The target is a lipocalin family protein from Flavobacteriia.

Target sequence: MKSAKLKSLKRLTRILGLSVFLFLVACEEDPINVDDRTQWLGAWVCNETSGDFAPQSYTITVYEGVQLDEITITGLHNEGTSWTIDANVYNRQLQIPSQTVDGLTISGSGSINSTGEQVNMTFTFNDGTGADNVVAYWTR

Starting nanobody, numbered sequentially along the chain: EVQLQASGGGLVQAGGSLRLSCAASRSIDSFLLMGWYRQAPGKQRELVASIQSGGITLYPDSVKGRFAISRDNAENTVYLQMNSLKPEDTAVYYCNTLGPYGEYFWGQGTQVTVSS

Predicted structure:
């Protein structure tokens, strides 16, 4: 009987889908460079604890970049929603290659903790008046 | 929870155009980003276009200058205008949204087939 078998498969698929989703949430054991930029994505509060403007707190937003290991970060160093930089992520590590965007130069590195709830980073920012060496963490 | 309905796919000859639509079941003002992805058989899903809530757009080089993403907040709809289509653009196209905690919501795909 078609409907009985399909109903069982659909229920199993939904239950397995939920279980797979729960296992993915508990999948701390996936330590390698899986294409899981999702742990970085979305809105964060960036807290600068050292640097020329510290202490300061502001919202940043992280999006996927074009390449599988790329993200973009909007608003870092409190530069607002129109300033977006590129970064690479790999194995819970973040790298901001040296780049100049709208006359502002930045480079840096950081990491995301195993729960995906905090990022710790440092970066060097230069608006043409000298380097600002910043220590920051992101929470949400 | 949001539901996304993608439409506008079809069969088109090389050099032609199509416009895809993605209607959201609720206001798109609350999403950080709306995007279009595509996946051809045997290939990984790839970004085609995205638009941030602030209007900033992103395109890979393979479609830059040919594709344009836009949004209409009043209609809760995101569009993908695809011009100068090539056979290598043949794929299933998916729209998605990004929520504030990095969660994606995906629509069902719409098939685009470009014949040579």
């Amino acid at each position: 009987m078609k409907s009985a078998k399909l109903k069982s498969l659909k229920r199993l698929t939904r239950i397995l889908g939920l279980s797979v989703f729960l296992f993915l949430v508990a999948c701390e054991e996936d330590p390698i460079n899986v294409d899981d930029r999702t742990q970085w994505l979305g809105a964060w509060v960036c807290n600068e604890t050292s640097g020329d403007f510290a202490p300061q707190s502001y919202t940043i937003t992280v999006y996927e970049g074009v390449q599988l290991d790329e993200i973009t970060i909007t608003g870092l160093h409190n530069e607002g929603t129109s300033w977006t930089i590129d970064a690479n992520v790999y194995n819970r590590q973040l790298q901001i290659p040296s780049q100049t965007v709208d006359g502002l130069t930045i480079s840096g590195s950081g990491s995301i903790n195993s729960t995906g709830e905090q990022v710790n980073m440092t970066f060097t920012f230069n608006d043409g008046t000298g380097a600002d060496n910043v220590v920051a963490y992101w929470t949400r | 929870e949001v539901q996304l309905q993608a439409s506008g796919g079809g069969l088109v000859q090389a050099g032609g155009s199509l416009r895809l639509s993605c209607a959201a079941s609720r206001s798109i003002d609350s999403f950080l980003l709306m995007g279009w992805y595509r996946q051809a058989p045997g290939k990984q899903r790839e970004l085609v276009a995205s638009i941030q809530s602030g209007g900033i757009t992103l395109y890979p080089d393979s479609v830059k200058g040919r594709f344009a993403i836009s949004r209409d907040n009043a209609e809760n709809t995101v569009y993908l205008q695809m011009n100068s289509l090539k056979p290598e653009d043949t794929a299933v196209y998916y729209c998605n949204t990004l929520g504030p905690y990095g969660e994606y919501f995906w629509g069902q795909g719409t098939q685009v087939t470009v014949s040579s």

All structures and binding effects described here are computed predictions rather than measurements.

Problem: Binder Leu33 in CDR1 rests against target Tyr63, and binder Leu98 in CDR3 against target Leu41. With the starting design as the reference, what do p.Leu33Pro and p.Leu98Arg do together?

Solution: The pair is computed to be unfavorable, and no reliable binding pose emerges. Proline may distort the backbone, and arginine brings charge to a hydrophobic contact, but their effects cannot be separated.

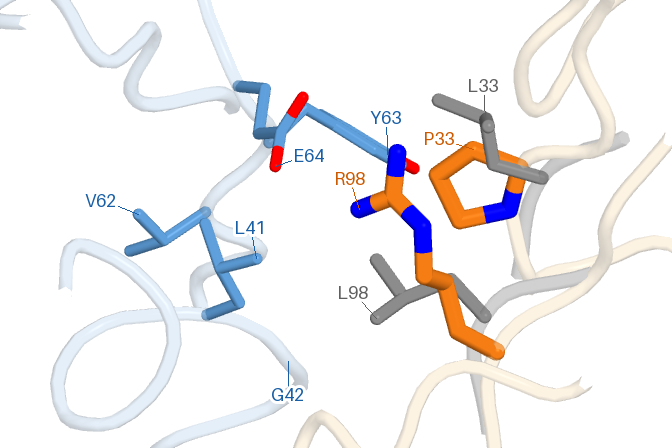
Mutations p.Leu33Pro and p.Leu98Arg are overlaid on the earlier pose near target Leu41 and Tyr63, with old side chains gray, new ones orange and target residues blue. These views use one predicted model apiece and draw its polar contacts as dashes; a bond that most other predictions lack is treated as absent in the text.

Problem: Binder Pro100 in CDR3 shares a backbone hydrogen bond with Ala43, on a target strand. How does p.Pro100Asn fare?

Solution: Predicted affinity rises, and this variant becomes the reference. The backbone bond persists, binder Tyr101 now leans on target Arg140, and binder Tyr104 leaves target Thr38. Removing the proline ring may let the loop settle better, although the side chain replacing it probably matters too.

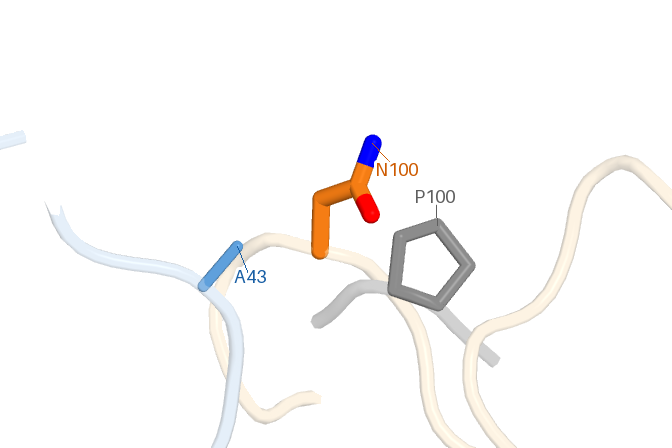
Mutation p.Pro100Asn is shown beside target Ala43.

Problem: Binder Gly54 in CDR2 has no consistent contact with the target. What comes of p.Gly54Asn?

Solution: Predicted affinity is essentially unchanged, so the reference stays. The asparagine only grazes Thr81 in a target loop, apparently too lightly to matter in this pose.

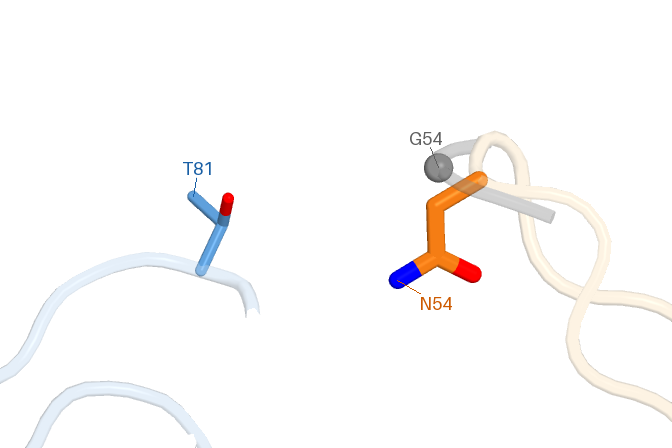
Mutation p.Gly54Asn is shown with target Thr81.

Problem: Binder Leu58 in CDR2 lies against target Gly65 and Val66. Binder Tyr104 in CDR3 contacts target Leu41 and Glu64, hydrogen-bonding to the latter. What happens with p.Leu58Ile plus p.Tyr104Glu?

Solution: Predicted affinity falls sharply, and the nanobody cannot be placed with confidence. Replacing an aromatic ring with a negative charge beside target Glu64 is a plausible cause, though the isoleucine may contribute.

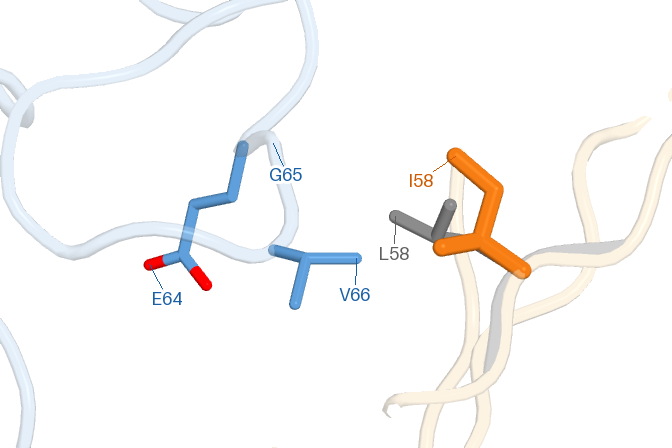
Mutation p.Leu58Ile is overlaid on the earlier pose near target Glu64, Gly65 and Val66.

Problem: Binder Leu98 makes a hydrophobic contact with target Leu41. What is the effect of p.Leu98Phe?

Solution: It is computed to be strongly unfavorable, leaving the pose uncertain. Phenylalanine is also hydrophobic, so the difficulty probably lies in the size and shape of its ring.

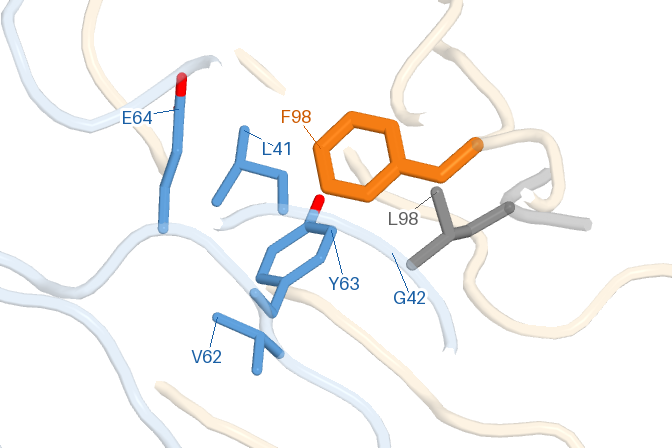
Mutation p.Leu98Phe is shown among target Leu41, Gly42, Tyr63 and Glu64.

Problem: At that same contact between binder Leu98 and target Leu41, how does p.Leu98Tyr compare with the reference?

Solution: This mutation is expected to hurt greatly, again without a dependable pose. An added hydroxyl does not rescue the ring, consistent with a site that fits leucine closely.

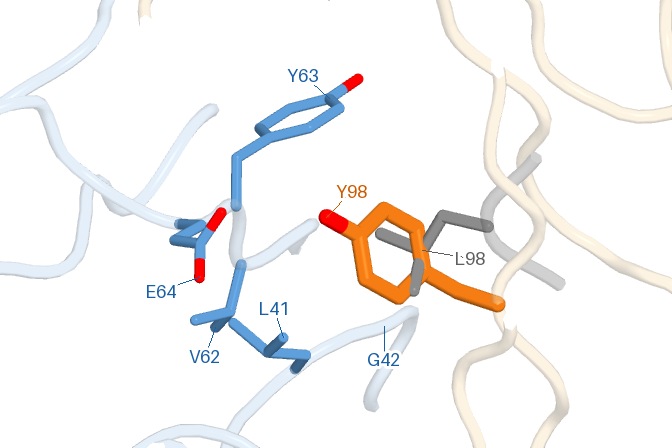
Mutation p.Leu98Tyr is shown among target Leu41, Gly42, Tyr63 and Glu64.

Problem: Binder Asn100 bonds to target Ala43 through the backbone. What does p.Asn100Glu change?

Solution: Predicted affinity falls. That bond survives, but binder Tyr101 loses target Arg140, and binder Gly102 loses a backbone hydrogen bond to target Leu41. The longer, charged side chain seems to unsettle the neighboring part of CDR3.

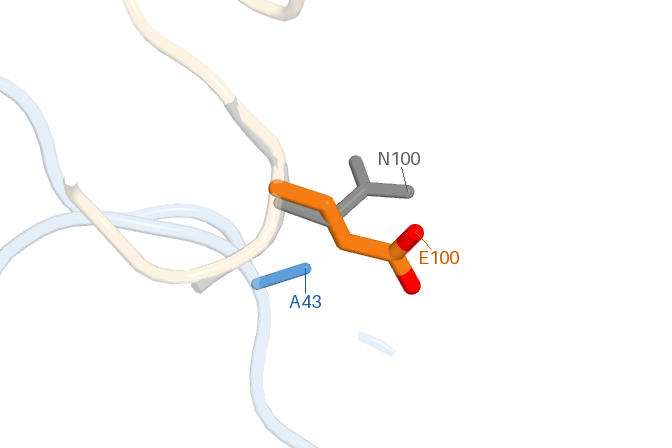
Mutation p.Asn100Glu is shown beside target Ala43.

Problem: Binder Tyr59 in CDR2 brushes target Val66, while binder Asn100 pairs with the backbone of target Ala43. How do p.Tyr59Asp and p.Asn100Arg fare together?

Solution: The combination is expected to hurt. Both contacts remain as they were, so they do not explain the decline, and neither mutation can be singled out.

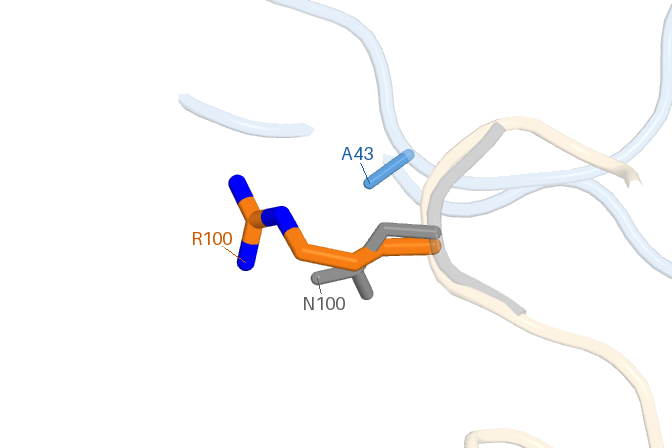
Mutation p.Asn100Arg is shown beside target Ala43.

Problem: Binder Gly102 in CDR3 forms a backbone hydrogen bond with target Leu41. What follows from p.Gly102Thr?

Solution: Predicted affinity falls steeply, and no convincing complex is found. Glycine allows close approach and unusual backbone angles, either of which branched threonine could prevent.

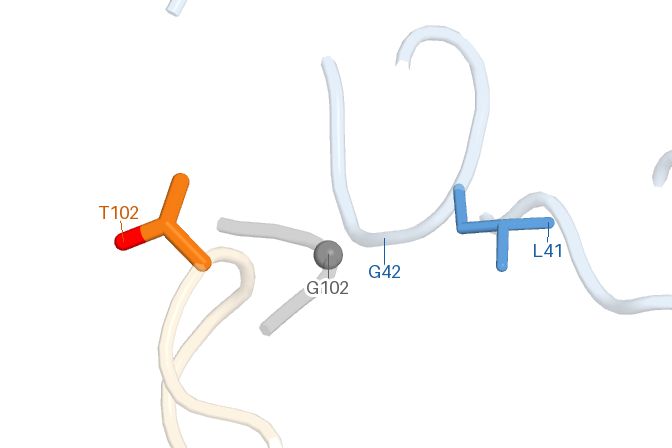
Mutation p.Gly102Thr is overlaid on the earlier pose near target Leu41 and Gly42.

Problem: Binder Asn100 bonds to the backbone of target Ala43, and binder Tyr101 rests on target Arg140. What do p.Asn100Asp and p.Tyr101His do?

Solution: Together they are computed to be unfavorable. Aspartate keeps the backbone bond, but histidine only skims target Leu41 and Arg140. The smaller ring may pack less well, or the charge may be unwelcome: every variant with a charged residue at binder position 100 trails the reference, though only glutamate is tested alone.

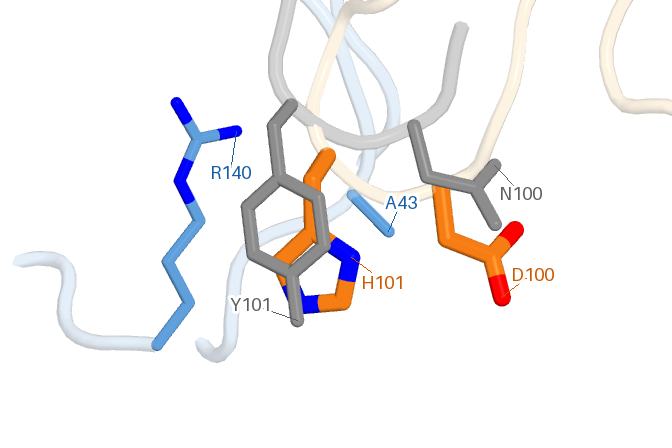
Mutations p.Asn100Asp and p.Tyr101His are shown with target Ala43 and Arg140.

Problem: Binder Ile56 in CDR2 lightly touches target Thr81 and Thr84. What is the result of p.Ile56Gln?

Solution: The mutation is computed to be about neutral and is not kept. Glutamine retains only a faint contact with target Thr84, suggesting that this position contributes little in the current pose.

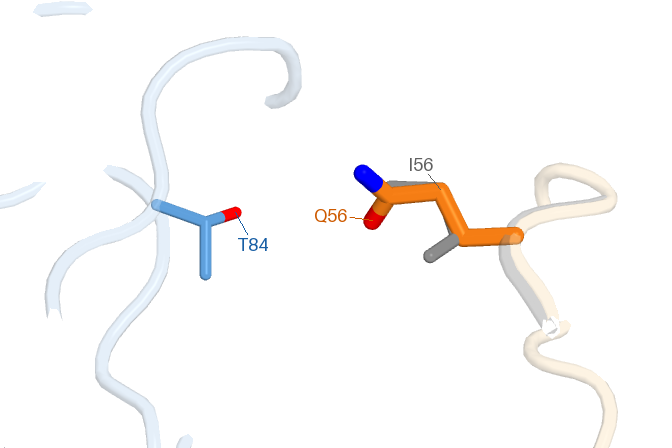
Mutation p.Ile56Gln is shown near target Thr84, with the old binder overlaid on the new pose.

Problem: Binder Tyr104 lies against target Leu41 and Glu64 and hydrogen-bonds to that glutamate. How does p.Tyr104Leu perform?

Solution: Predicted affinity falls. Leucine still meets target Leu41 but loses Glu64, and the links from binder Tyr101 to target Arg140 and from binder Gly102 to target Leu41 disappear. Binder Gln44 gains a hydrogen bond to the backbone of target Asn33, and binder Pro60 reaches target Val66, without making up the difference. Hydrophobicity apparently supplies only part of what tyrosine offers.

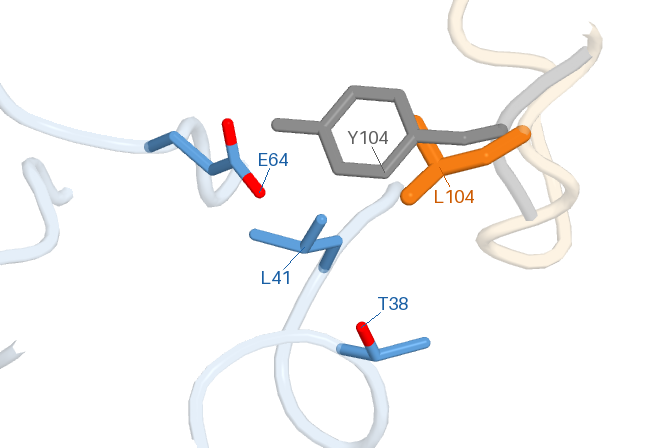
Mutation p.Tyr104Leu is shown near target Thr38, Leu41 and Glu64, with the old binder overlaid on the new pose.

Problem: Binder Leu98 sits against target Leu41 in the reference. What does p.Leu98Pro do?

Solution: It is computed to be highly unfavorable, with no trustworthy pose. Proline has a shorter reach and restricts the backbone. Alongside the aromatic variants, this suggests that the site depends on leucine's particular shape.

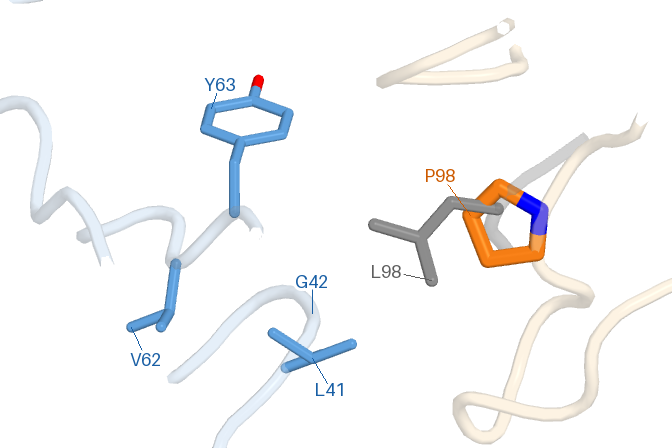
Mutation p.Leu98Pro is overlaid on the earlier pose near target Leu41, Gly42, Val62 and Tyr63.

Problem: Binder Tyr104 spans target Leu41 and Glu64, with a hydrogen bond to the latter. What comes of p.Tyr104Asp alone?

Solution: The mutation is expected to hurt severely, and the binding mode becomes uncertain. Aspartate offers little hydrophobic surface for target Leu41 and probably repels target Glu64. That would explain why it fares worse than leucine, and fits the earlier variant with glutamate here.

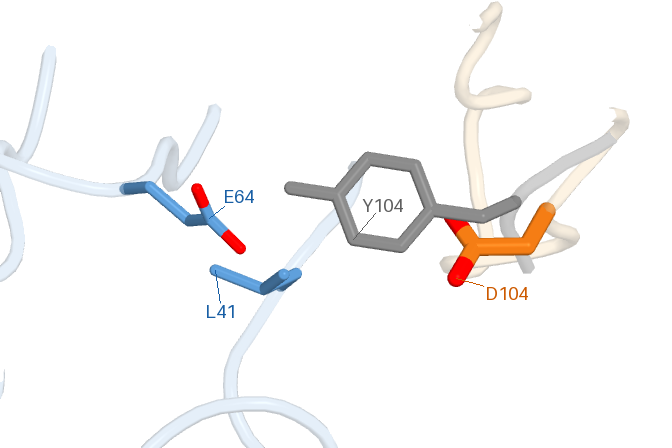
Mutation p.Tyr104Asp is overlaid on the earlier pose near target Leu41 and Glu64.

Problem: Binder Leu33 in CDR1 and Gln52 in CDR2 both contact Tyr63 on a target strand. How do p.Leu33Thr and p.Gln52Tyr fare together?

Solution: The pair is expected to help and joins p.Pro100Asn in the new reference. Both residues still contact target Tyr63. Binder Thr33 also meets and hydrogen-bonds to target Glu64, while binder Tyr52 bonds to the Glu64 backbone and to target Thr72.

The pose shifts as well. In the binder framework, Tyr37 trades its hydrogen bond with target Glu64 for one with target Arg37, Gln44 reaches target Leu68, and Leu47 meets target Val66. Binder Tyr101 leaves target Arg140. Adding hydrogen bonds while preserving packing probably explains the gain, but neither mutation can be credited alone.

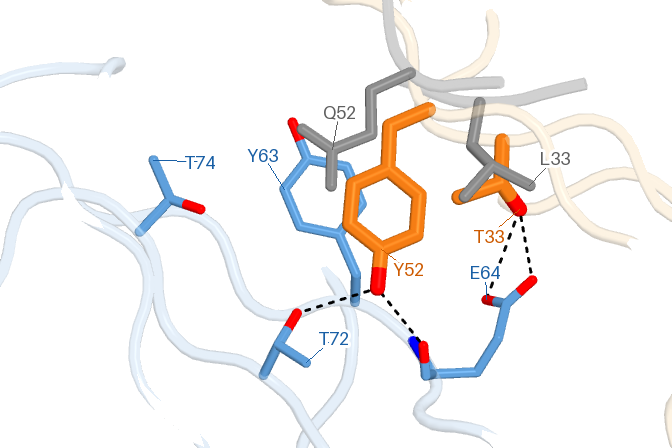
Mutations p.Leu33Thr and p.Gln52Tyr are shown with target Tyr63, Glu64, Thr72 and Thr74.

Problem: Binder Gly54 still has no steady partner on the target. What does p.Gly54Asn do in this reference?

Solution: Predicted affinity rises greatly, and the mutation is kept. Binder Asn54 hydrogen-bonds to the backbone of target Thr81, and binder Ile56 settles against target Thr84. The same mutation made no real difference earlier, so the shifted pose has probably brought its amide within bonding range.

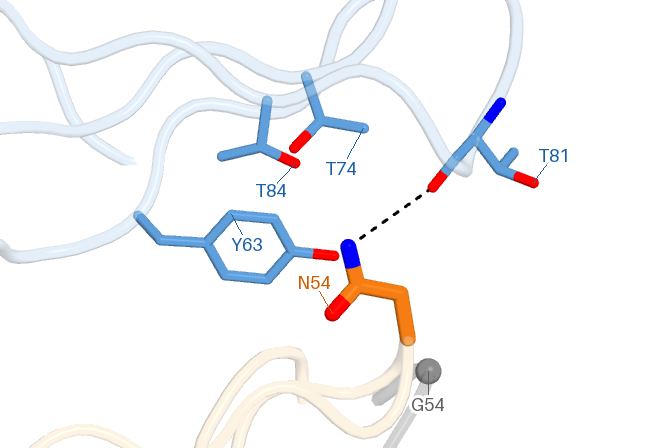
Mutation p.Gly54Asn is shown with target Tyr63, Thr74, Thr81 and Thr84.

The best design carries p.Leu33Thr, p.Gln52Tyr, p.Gly54Asn and p.Pro100Asn. It has a confidently modelled interface and is predicted to bind far better than the starting nanobody.

Final sequence: EVQLQASGGGLVQAGGSLRLSCAASRSIDSFLTMGWYRQAPGKQRELVASIYSNGITLYPDSVKGRFAISRDNAENTVYLQMNSLKPEDTAVYYCNTLGNYGEYFWGQGTQVTVSS

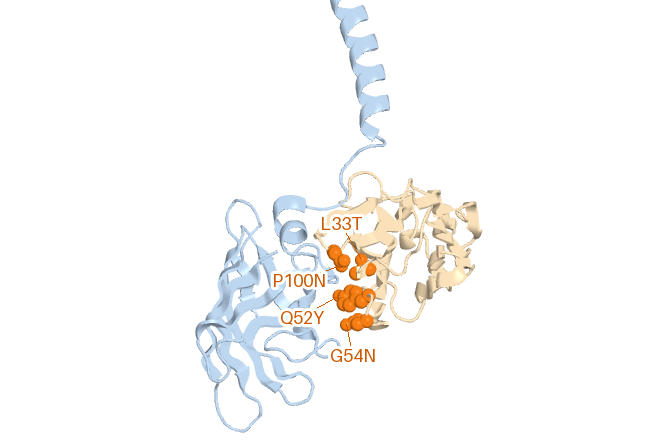
The whole final complex is shown with the target pale blue, the binder pale orange and side chains that differ from the start as orange spheres.

For this target, the predictions favor a CDR3 that fits closely around target Leu41 and Ala43. In the binder, that means leucine at 98 for packing, neutral asparagine at 100 and glycine at 102 where the backbones pair, and tyrosine at 104 to cover target Leu41 while bonding to Glu64.

Around target Tyr63 and Glu64, they favor side chains that both pack and hydrogen-bond, as binder Thr33 and Tyr52 do together, supported by bonds from binder Ser50 to Glu64 and Ser53 to Tyr63. With that pair in place, an amide at binder position 54 can reach the backbone of target Thr81. Binder Leu32, Leu47, Ile56 and Leu58 provide surrounding hydrophobic contacts, though their individual importance is not established.

The changes to avoid in the binder are aromatic rings or proline at 98, threonine at 102, loss of the tyrosine at 104 (especially to an acidic residue), and probably any charge at 100.